The binder covered a mostly helical surface of the bacterial ATP synthase delta subunit, where a patch of isoleucine, leucine and valine side chains lay among serines and charged residues. The binder was a 69-residue minibinder that met this surface with two helices.

Target sequence: MANNTDKQISTSAKNYADSLIQIGKDGIMSFDAILNDLNTVKEITGSSDELVKVMENPAISINSKNEILDSVFSNHISDKIINFLKILIDKKRFNELNQIIQAYSNEVDNINNIKRVEVISAIEITEDRRQRLIEKLQNKLQKNVIVNWVLDSEIIGGLVIKIDDDVIDNSLKNKLENLSKNII

Starting binder sequence: SKRELFLLIMQVPILLKLAKFLRREIKQLKEESKKGGYNYEEMIKEYEEELKEYEKKIKKLEKEIKKNQ

Backbone model:
């Protein structure tokens, strides 16, 4: 289930993500460059079950897996990220790759003071109203807001605003009611 | 989309690299089996079956890529 997968980021995955964060803080690679390379890894491994099967096969030597990683990725991602994948292979943590990427992305958002918000509307929202909603959310949340705009005619009307924050459950209800009154 | 086409195209070189690896592993396991040590016959057969599946998938992908170019 997608919800269970999204909520199960292991302590190990967070620790590996912290190593990538430190590479970004040290200026060796920008946070965006690291994220772009990690997304490339996620897409390539997602498109090839065969590659993942090889990387997770304990009968295959670490040296062979490292040669395959070099061959597949050397023209597509930084050597720093290839070396990170080799560490995961050596530590038998390649299966945690998707959790690590999610943990990295979450921490970069936290560092950049970014809140990602999904806004679902029954009808298309004009660009002017979109900008006003973004400004309102930024003022309320005191964060930079990136909105994923979703059109869903199946809602009754108004807006569904999804903010990923457990502390806000009661304040989210009040904000959604107030935002619906002001935005449509 | 451009990204979907990129990922489709990338599957072929990945499979070719994995096939090269499997051919090398099969050769090495056959050599170890001839020395009279451990019996690798079952592992060799599994790798040979995987190699055939890779070759079949490469042919399918090459046709699909031509359709989308």
């Amino acid at each position: 289930m997608a919800n269970n997968t999204d909520k199960q980021i292991s302590t190990s995955a967070k620790n590996y993500a912290d190593s990538l964060i430190q590479i970004g803080k040290d200026g060796i690679m920008s946070f965006d460059a690291i994220l772009n390379d990690l997304n490339t890894v996620k897409e390539i491994t997602g498109s090839s079950d065969e590659l993942v099967k090889v990387m997770e096969n304990p009968a295959i030597s670490i040296n062979s897996k490292n040669e395959i990683l070099d061959s597949v990725f050397s023209n597509h991602i930084s050597d720093k990220i290839i070396n990170f994948l080799k560490i995961l292979i050596d530590k038998k943590r390649f299966n945690e790759l998707n959790q690590i990427i999610q943990a990295y992305s979450n921490e970069v958002d936290n560092i950049n003071n970014i809140k990602r918000v999904e806004v679902i509307s029954a009808i298309e929202i004009t660009e002017d109203r979109r900008q006003r909603l973004i400004e309102k959310l930024q003022n309320k949340l005191q964060k930079n807001v990136i909105v994923n705009w979703v059109l869903d005619s199946e809602i009754i009307g108004g807006l569904v605003i999804k903010i990923d924050d457990d502390v806000i459950d009661n304040s989210l209800k009040n904000k959604l009611e107030n935002l619906s009154k002001n935005i449509i | 989309s451009k990204r979907e086409l990129f990922l489709l195209i990338m599957q072929v070189p990945i499979l070719l690299k994995l096939a090269k690896f499997l051919r090398r592993e099969i050769k090495q396991l056959k050599e170890e089996s001839k020395k009279g040590g451990y019996n690798y016959e079952e592992m060799i057969k599994e790798y040979e079956e995987e190699l055939k599946e890779y070759e079949k998938k490469i042919k399918k992908l090459e046709k699909e890529i031509k359709k989308n170019q």

The binder's first helix ran across the target from Glu43 and His76, past Val72 and Ile68, to Ile60 and Glu67. Its second helix met the target's Glu50 and Lys53. All structures and effects described here came from computational prediction, and real binding may differ. Each variant was made by mutating the working design, initially the starting binder, and was compared with it.

## Position 48

The first variant changed glutamate 48 to glutamine, at a site in the binder's second helix with no lasting target contact. The mutation was predicted to be neutral and was not kept. Gln48 also stayed clear of the target, although the binder's Gln11 gained a contact with target Ser47. The charge at position 48 seemed to matter little.

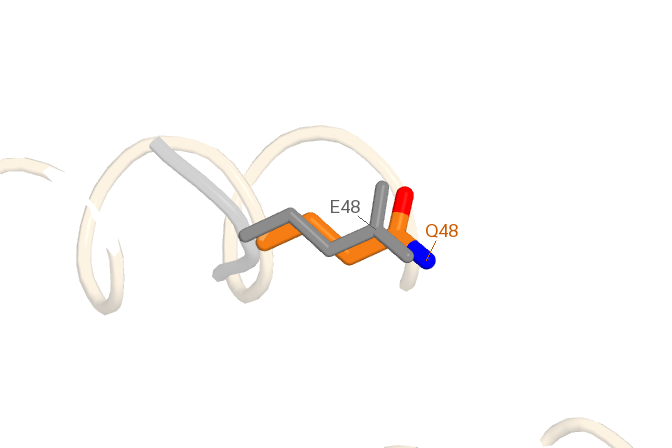
Glutamate 48 to glutamine, with no target residue near enough to draw; close-ups show the old side chain in gray, the new one in orange and target residues in blue. These views use one predicted model apiece and draw its polar contacts as dashes; the text follows the consensus of the predictions, so the two can differ.

## Positions 6 and 7

Two mutations were combined in the first helix: phenylalanine 6 to methionine and leucine 7 to phenylalanine. Phe6 had grazed the target's His76, and Leu7 had rested against its Glu43. The pair was predicted to weaken binding and was dropped.

Met6 made no stable contact, and Phe7 lay against target Ser47. The binder's Met10 shifted from target His76 to Glu43, while its Arg3 lost a salt bridge to Glu43 and its Ile14 lost touch with Val72. The helix had probably settled differently, though neither mutation could be blamed alone.

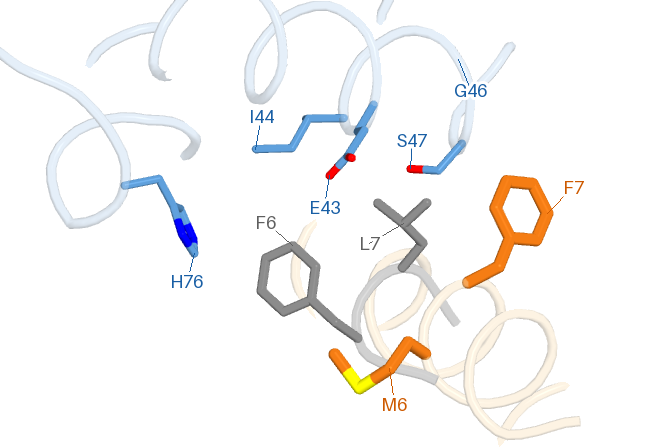
Phenylalanine 6 to methionine and leucine 7 to phenylalanine, with target Glu43, Ile44, Gly46, Ser47 and His76.

## Position 10

The binder's Met10, in the first helix, packed against target His76. Changing methionine 10 to serine was predicted to be strongly deleterious, and methionine stayed. The complex could no longer be modelled with confidence, so no new contacts could be assigned. A short polar side chain probably could not replace the long nonpolar one.

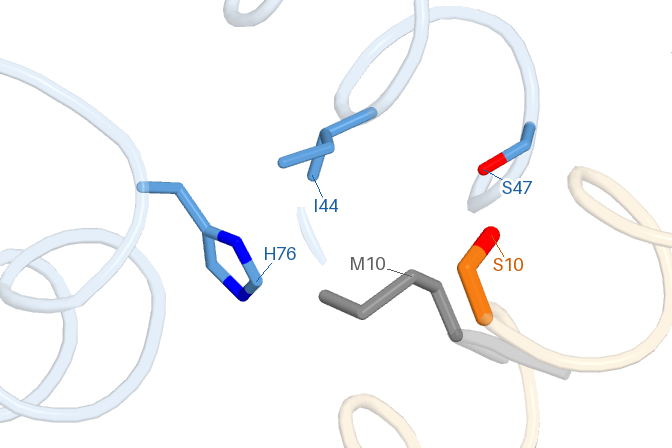
Methionine 10 to serine, with target Ile44, Ser47 and His76.

## Position 13

Pro13 sat within the binder's first helix without a steady hold on the target. Mutating proline 13 to lysine was predicted to strengthen binding, and this variant became the working design.

Lys13 had no steady contact either, but the binder's Gln11 now packed against target Ser47 and its Lys17 hydrogen-bonded to Ser71, while its Leu7 loosened from Glu43. Proline lacks the amide hydrogen needed for helical hydrogen bonding, so removing it probably gave a more regular helix.

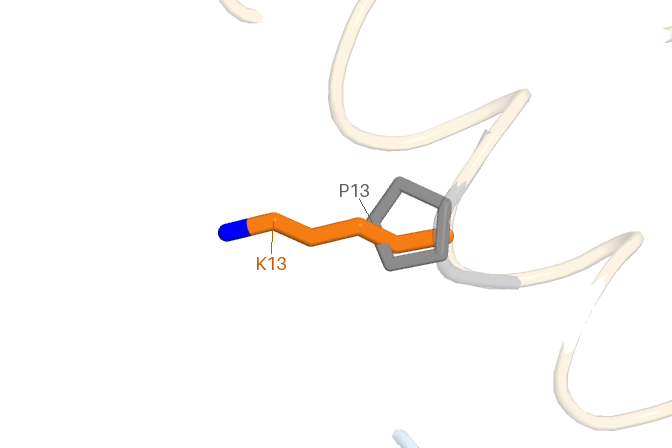
Proline 13 to lysine, with no target residue close enough to be shown.

## Position 7

The binder's Leu7 now only brushed target Glu43. A change of leucine 7 to proline was predicted to be deleterious and was discarded. Pro7 made no stable contact, and the binder's Arg3, Met10 and Ile14 lost their respective contacts with target Glu43, His76 and Val72. Losses so widely spread suggested a distorted helix.

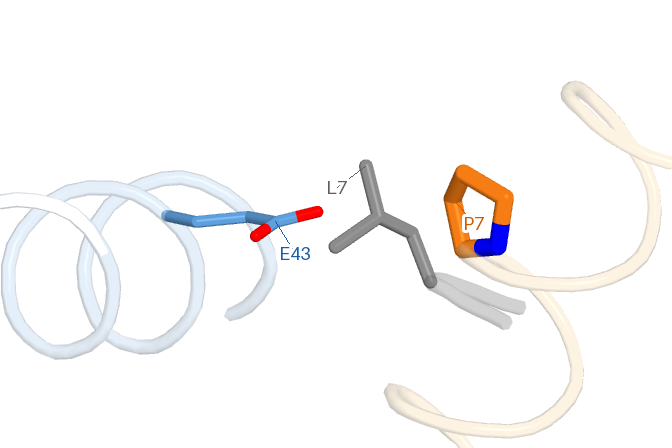
Leucine 7 to proline, beside target Glu43.

## Position 21

Farther along the first helix, the binder's Phe21 lay against target Ile60, Ser64 and Ile68. Shortening phenylalanine 21 to alanine was predicted to weaken binding, so the ring was retained. Ala21 reached only Ile68. A new hydrogen bond from binder Glu25 to target Ser64 and renewed packing of binder Leu7 on Glu43 apparently could not make up for the lost nonpolar surface.

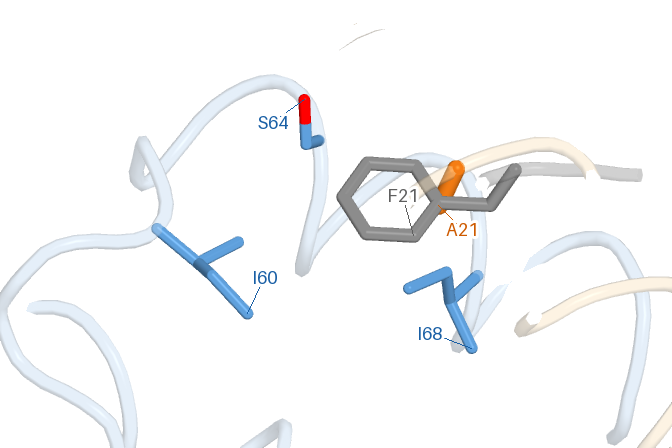
Phenylalanine 21 to alanine, with target Ile60, Ser64 and Ile68.

## Position 24

The next variant changed arginine 24 to leucine, one turn farther on, where the binder's arginine formed a salt bridge with target Glu67. The predicted effect was deleterious, and the mutation was rejected. Leu24 found no lasting partner, probably because it had neither the reach nor the charge to engage the glutamate.

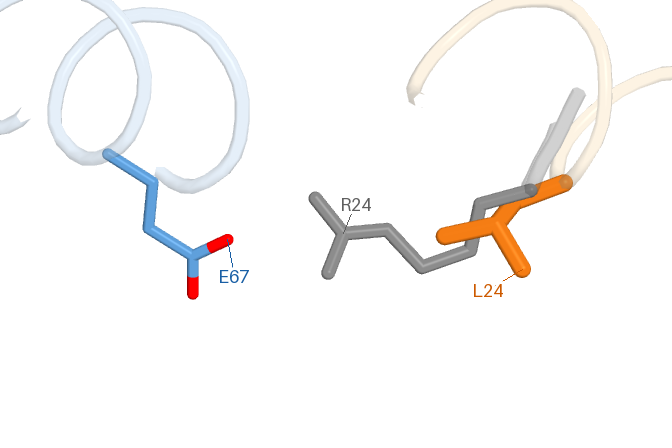
Arginine 24 to leucine, beside target Glu67.

## Position 10

In the working design, the binder's Met10 touched both Ile44 and His76 of the target. Mutating methionine 10 to histidine was predicted to weaken binding greatly, and the variant was set aside. His10 kept the contact with His76 but not with Ile44. A rigid, polar ring seemed a poor substitute for a flexible, nonpolar chain here.

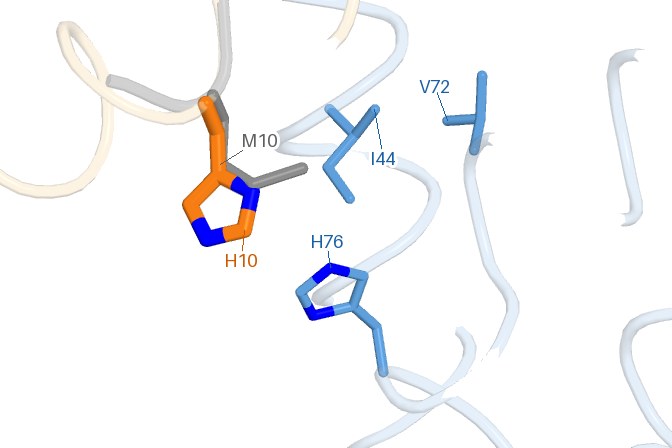
Methionine 10 to histidine, with target Ile44, Val72 and His76.

## Positions 17 and 21

This variant combined lysine 17 to arginine with phenylalanine 21 to leucine in the first helix. Lys17 had hydrogen-bonded to target Ser71, including its backbone, and packed against Ser71 and Val72. Phe21 had covered target Ile60, Ser64 and Ile68. Together the mutations were predicted to be neutral, and neither was adopted.

Arg17 formed a salt bridge with Glu67 and lay against Ile68 and Ser71, whereas Leu21 touched only Ile60. The binder's Arg24 also gained a hydrogen bond to target Ser64. Gains and losses may have cancelled.

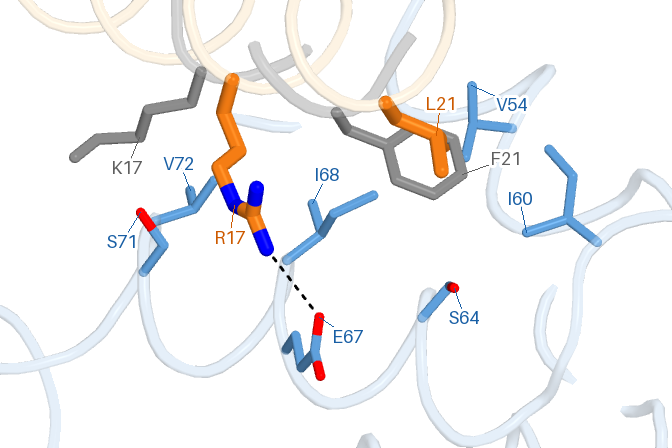
Lysine 17 to arginine and phenylalanine 21 to leucine, with target Val54, Ile60, Ser64, Glu67, Ile68, Ser71 and Val72.

## Position 53

In the binder's second helix, Glu53 had no stable target contact. Changing glutamate 53 to histidine was predicted to be beneficial and was carried forward. His53 hydrogen-bonded to and packed against the target's Glu50, and the binder's Lys57 added packing on that same residue. The mutation probably helped by replacing a negative charge near the target's carboxylate with a hydrogen-bond donor.

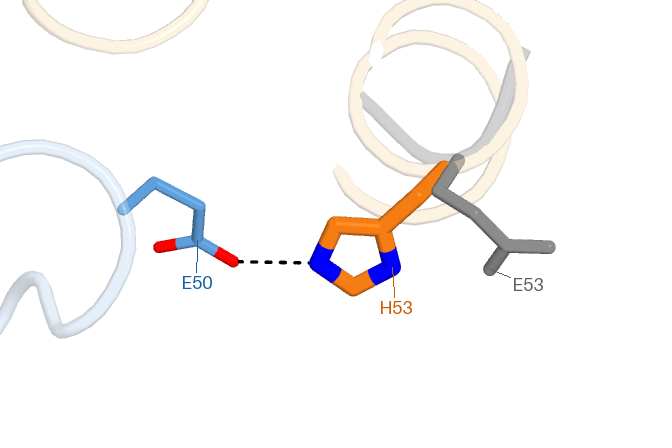
Glutamate 53 to histidine in the binder, beside the target's Glu50.

## Position 11

The binder's Gln11, in the first helix, rested on target Ser47. Trimming glutamine 11 to asparagine was predicted to leave binding about the same, and glutamine remained. Asn11 hydrogen-bonded to the backbone of Ser47, suggesting that either amide could serve this polar spot.

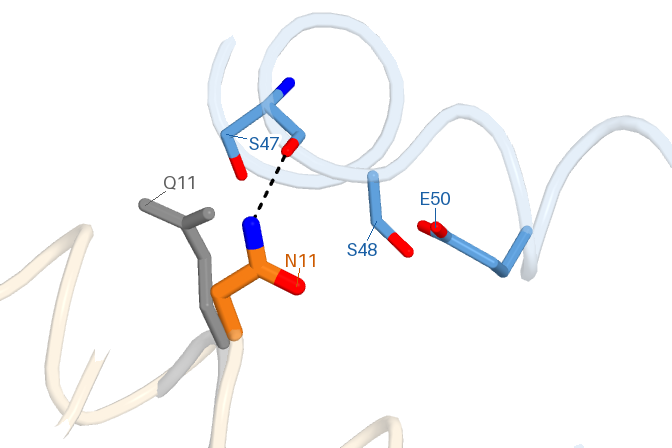
Glutamine 11 to asparagine, with target Ser47, Ser48 and Glu50.

## Position 10

Another variant changed methionine 10 to threonine, where the binder's methionine packed against target His76. It was predicted to be deleterious and was not kept. Thr10 lost His76 and merely grazed target Ile44. Like serine and histidine, it probably lacked the long, flexible nonpolar chain that suited the site.

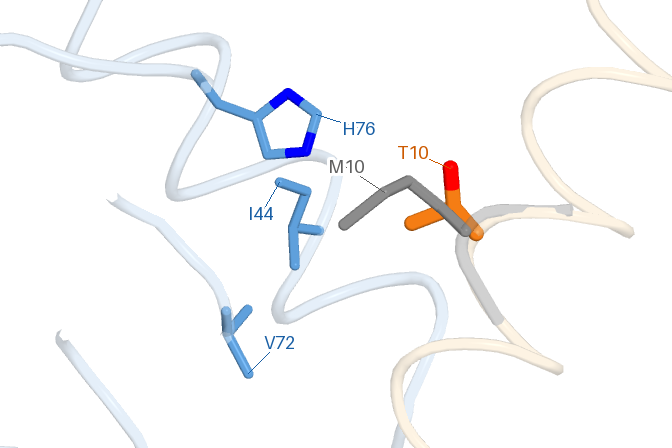
Methionine 10 to threonine, with target Ile44, Val72 and His76.

## Position 54

The binder's Tyr54, in the second helix, lay against the target's Glu50. A large weakening of binding was predicted for tyrosine 54 to histidine, which was rejected.

His54 still touched that glutamate, but the binder's His53 lost its hydrogen bond to it. The binder's own Glu50 lost its salt bridge to target Lys53, and binder Leu18 lost contact with target Leu51. The larger tyrosine may have held these neighbors in position.

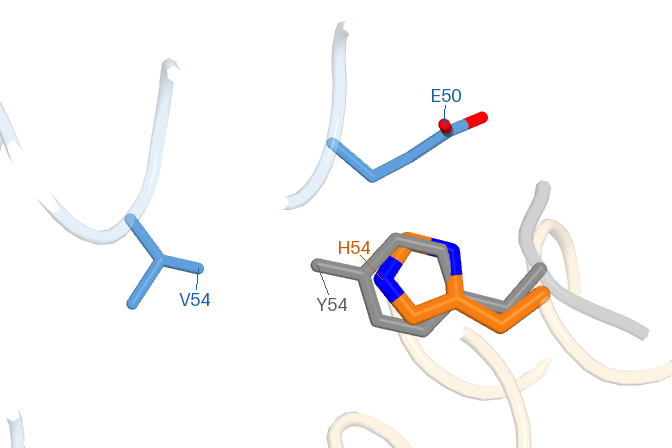
Tyrosine 54 to histidine in the binder, with the target's Glu50 and Val54.

## Positions 10 and 17

Next, methionine 10 to phenylalanine was paired with lysine 17 to proline. Met10 had touched target His76, and Lys17 had hydrogen-bonded to target Ser71 while packing against Ser71 and Val72. The combination was predicted to be strongly deleterious and was discarded.

Phe10 reached both Ile44 and His76, while Pro17 kept only packing on Ser71. Nearby contacts were reshuffled: the binder's Ile14, for example, moved from target Val72 to Ile44. A proline within the helix was a plausible cause, but its effect could not be separated from that of Phe10.

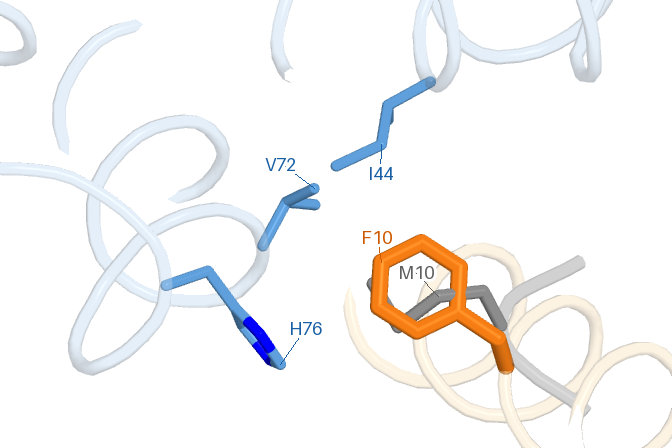
Methionine 10 to phenylalanine, with target Ile44, Val72 and His76.

## Positions 17 and 50

This variant changed lysine 17 to leucine in the first helix and glutamate 50 to aspartate in the second. Lys17 had met target Ser71 and Val72 as before, and the binder's Glu50 had both packed against and formed a salt bridge with target Lys53. The pair was predicted to strengthen binding, and both mutations entered the working design.

Leu17 gave up the hydrogen bond but still packed against Ser71 and Val72, and Asp50 preserved the salt bridge. Leucine may have suited the nonpolar valine better, although the benefit could not be assigned to either mutation alone.

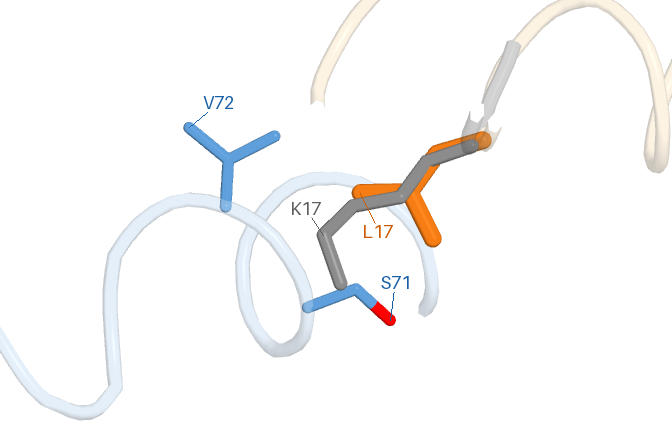
Lysine 17 to leucine, with target Ser71 and Val72.

## Position 54

Changing tyrosine 54 to phenylalanine removed only the hydroxyl from the binder ring that lay on the target's Glu50. This was predicted to be deleterious, so tyrosine stayed.

Phe54 kept that contact, and binder Lys13 gained a hydrogen bond to the backbone of target Ser71. However, binder Asp50 lost its salt bridge to target Lys53, and binder Lys57 no longer packed on target Glu50. Taken with the histidine variant, this suggested that both ring size and hydroxyl mattered, though the contacts did not reveal the hydroxyl's role.

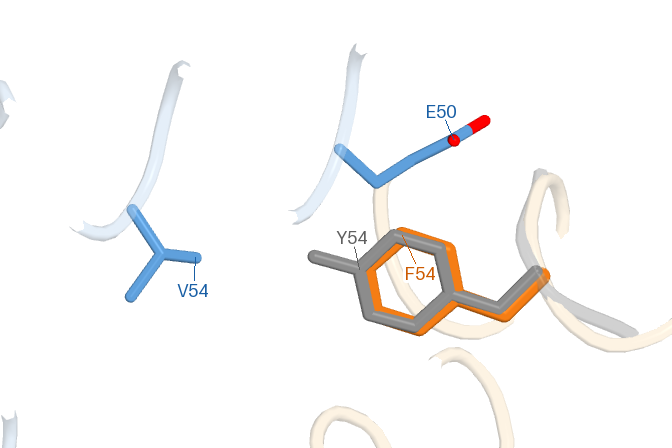
Tyrosine 54 to phenylalanine in the binder, with the target's Glu50 and Val54.

## Position 7

The binder's Leu7 was again resting against target Glu43. Mutating leucine 7 to tyrosine was predicted to weaken binding, and the variant was dropped. Tyr7 kept the packing and added a hydrogen bond to Glu43, but the binder's Ile14 lost contact with target Leu51. As may have happened with phenylalanine here, a bulky ring perhaps shifted the helix on the nonpolar patch.

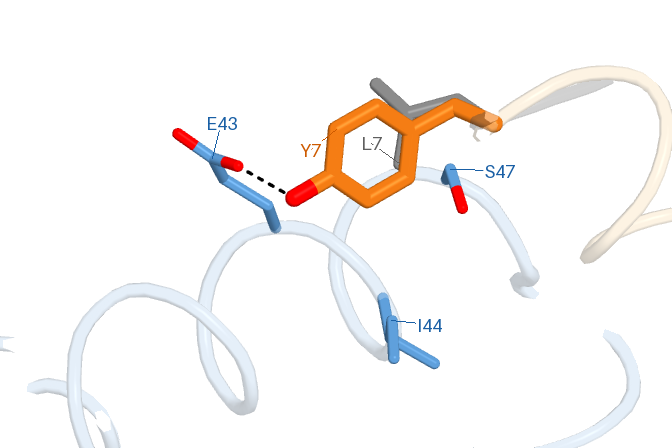
Leucine 7 to tyrosine, with target Glu43, Ile44 and Ser47.

## Positions 15 and 17

In the first helix, leucine 15 to methionine was combined with leucine 17 to phenylalanine. Leu15 had packed against the target's Glu50, and Leu17 against its Ser71 and Val72. The predicted effect was deleterious, and both leucines were retained.

Met15 kept its partner, Phe17 traded Val72 for Ile68, and the binder's Ile14 lost contact with target Ser48. The ring may have fitted less well, but the two mutations were not tested separately.

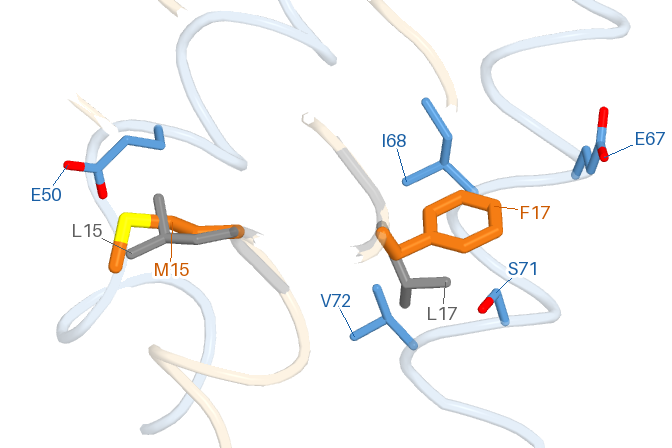
Leucine 15 to methionine and leucine 17 to phenylalanine, with target Glu50, Glu67, Ile68, Ser71 and Val72.

## The resulting design

The best design carried four mutations: proline 13 to lysine, lysine 17 to leucine, glutamate 50 to aspartate and glutamate 53 to histidine. It was predicted to bind far better than the starting binder, and its interface was modelled with confidence.

Final binder sequence: SKRELFLLIMQVKILLLLAKFLRREIKQLKEESKKGGYNYEEMIKEYEEDLKHYEKKIKKLEKEIKKNQ

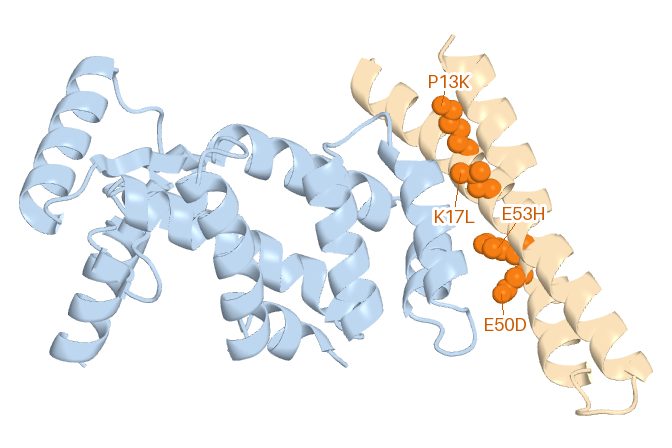
The final complex, with the target in pale blue, the binder in pale orange and side chains that differ from the start as orange spheres.

The predictions favored an unbroken first helix presenting nonpolar side chains to this target. The binder's Ile14, Leu17, Leu18 and Phe21 together covered target Leu51, Val54, Ile60, Ile68 and Val72. Binder position 10, against target His76, favored methionine over every replacement tried, position 7 favored leucine, and position 11 accepted either amide.

Around this core, the predictions favored complementary polar groups: binder Arg3 and Arg24 for target Glu43 and Glu67, an acidic residue at binder position 50 for target Lys53, and binder His53, Tyr54 and Lys57 around target Glu50. They disfavored proline within the first helix, aromatic rings at position 7, short or polar residues at 10, alanine at 21, loss of the charge at 24, glutamate at 53, and histidine or phenylalanine in place of the binder's Tyr54.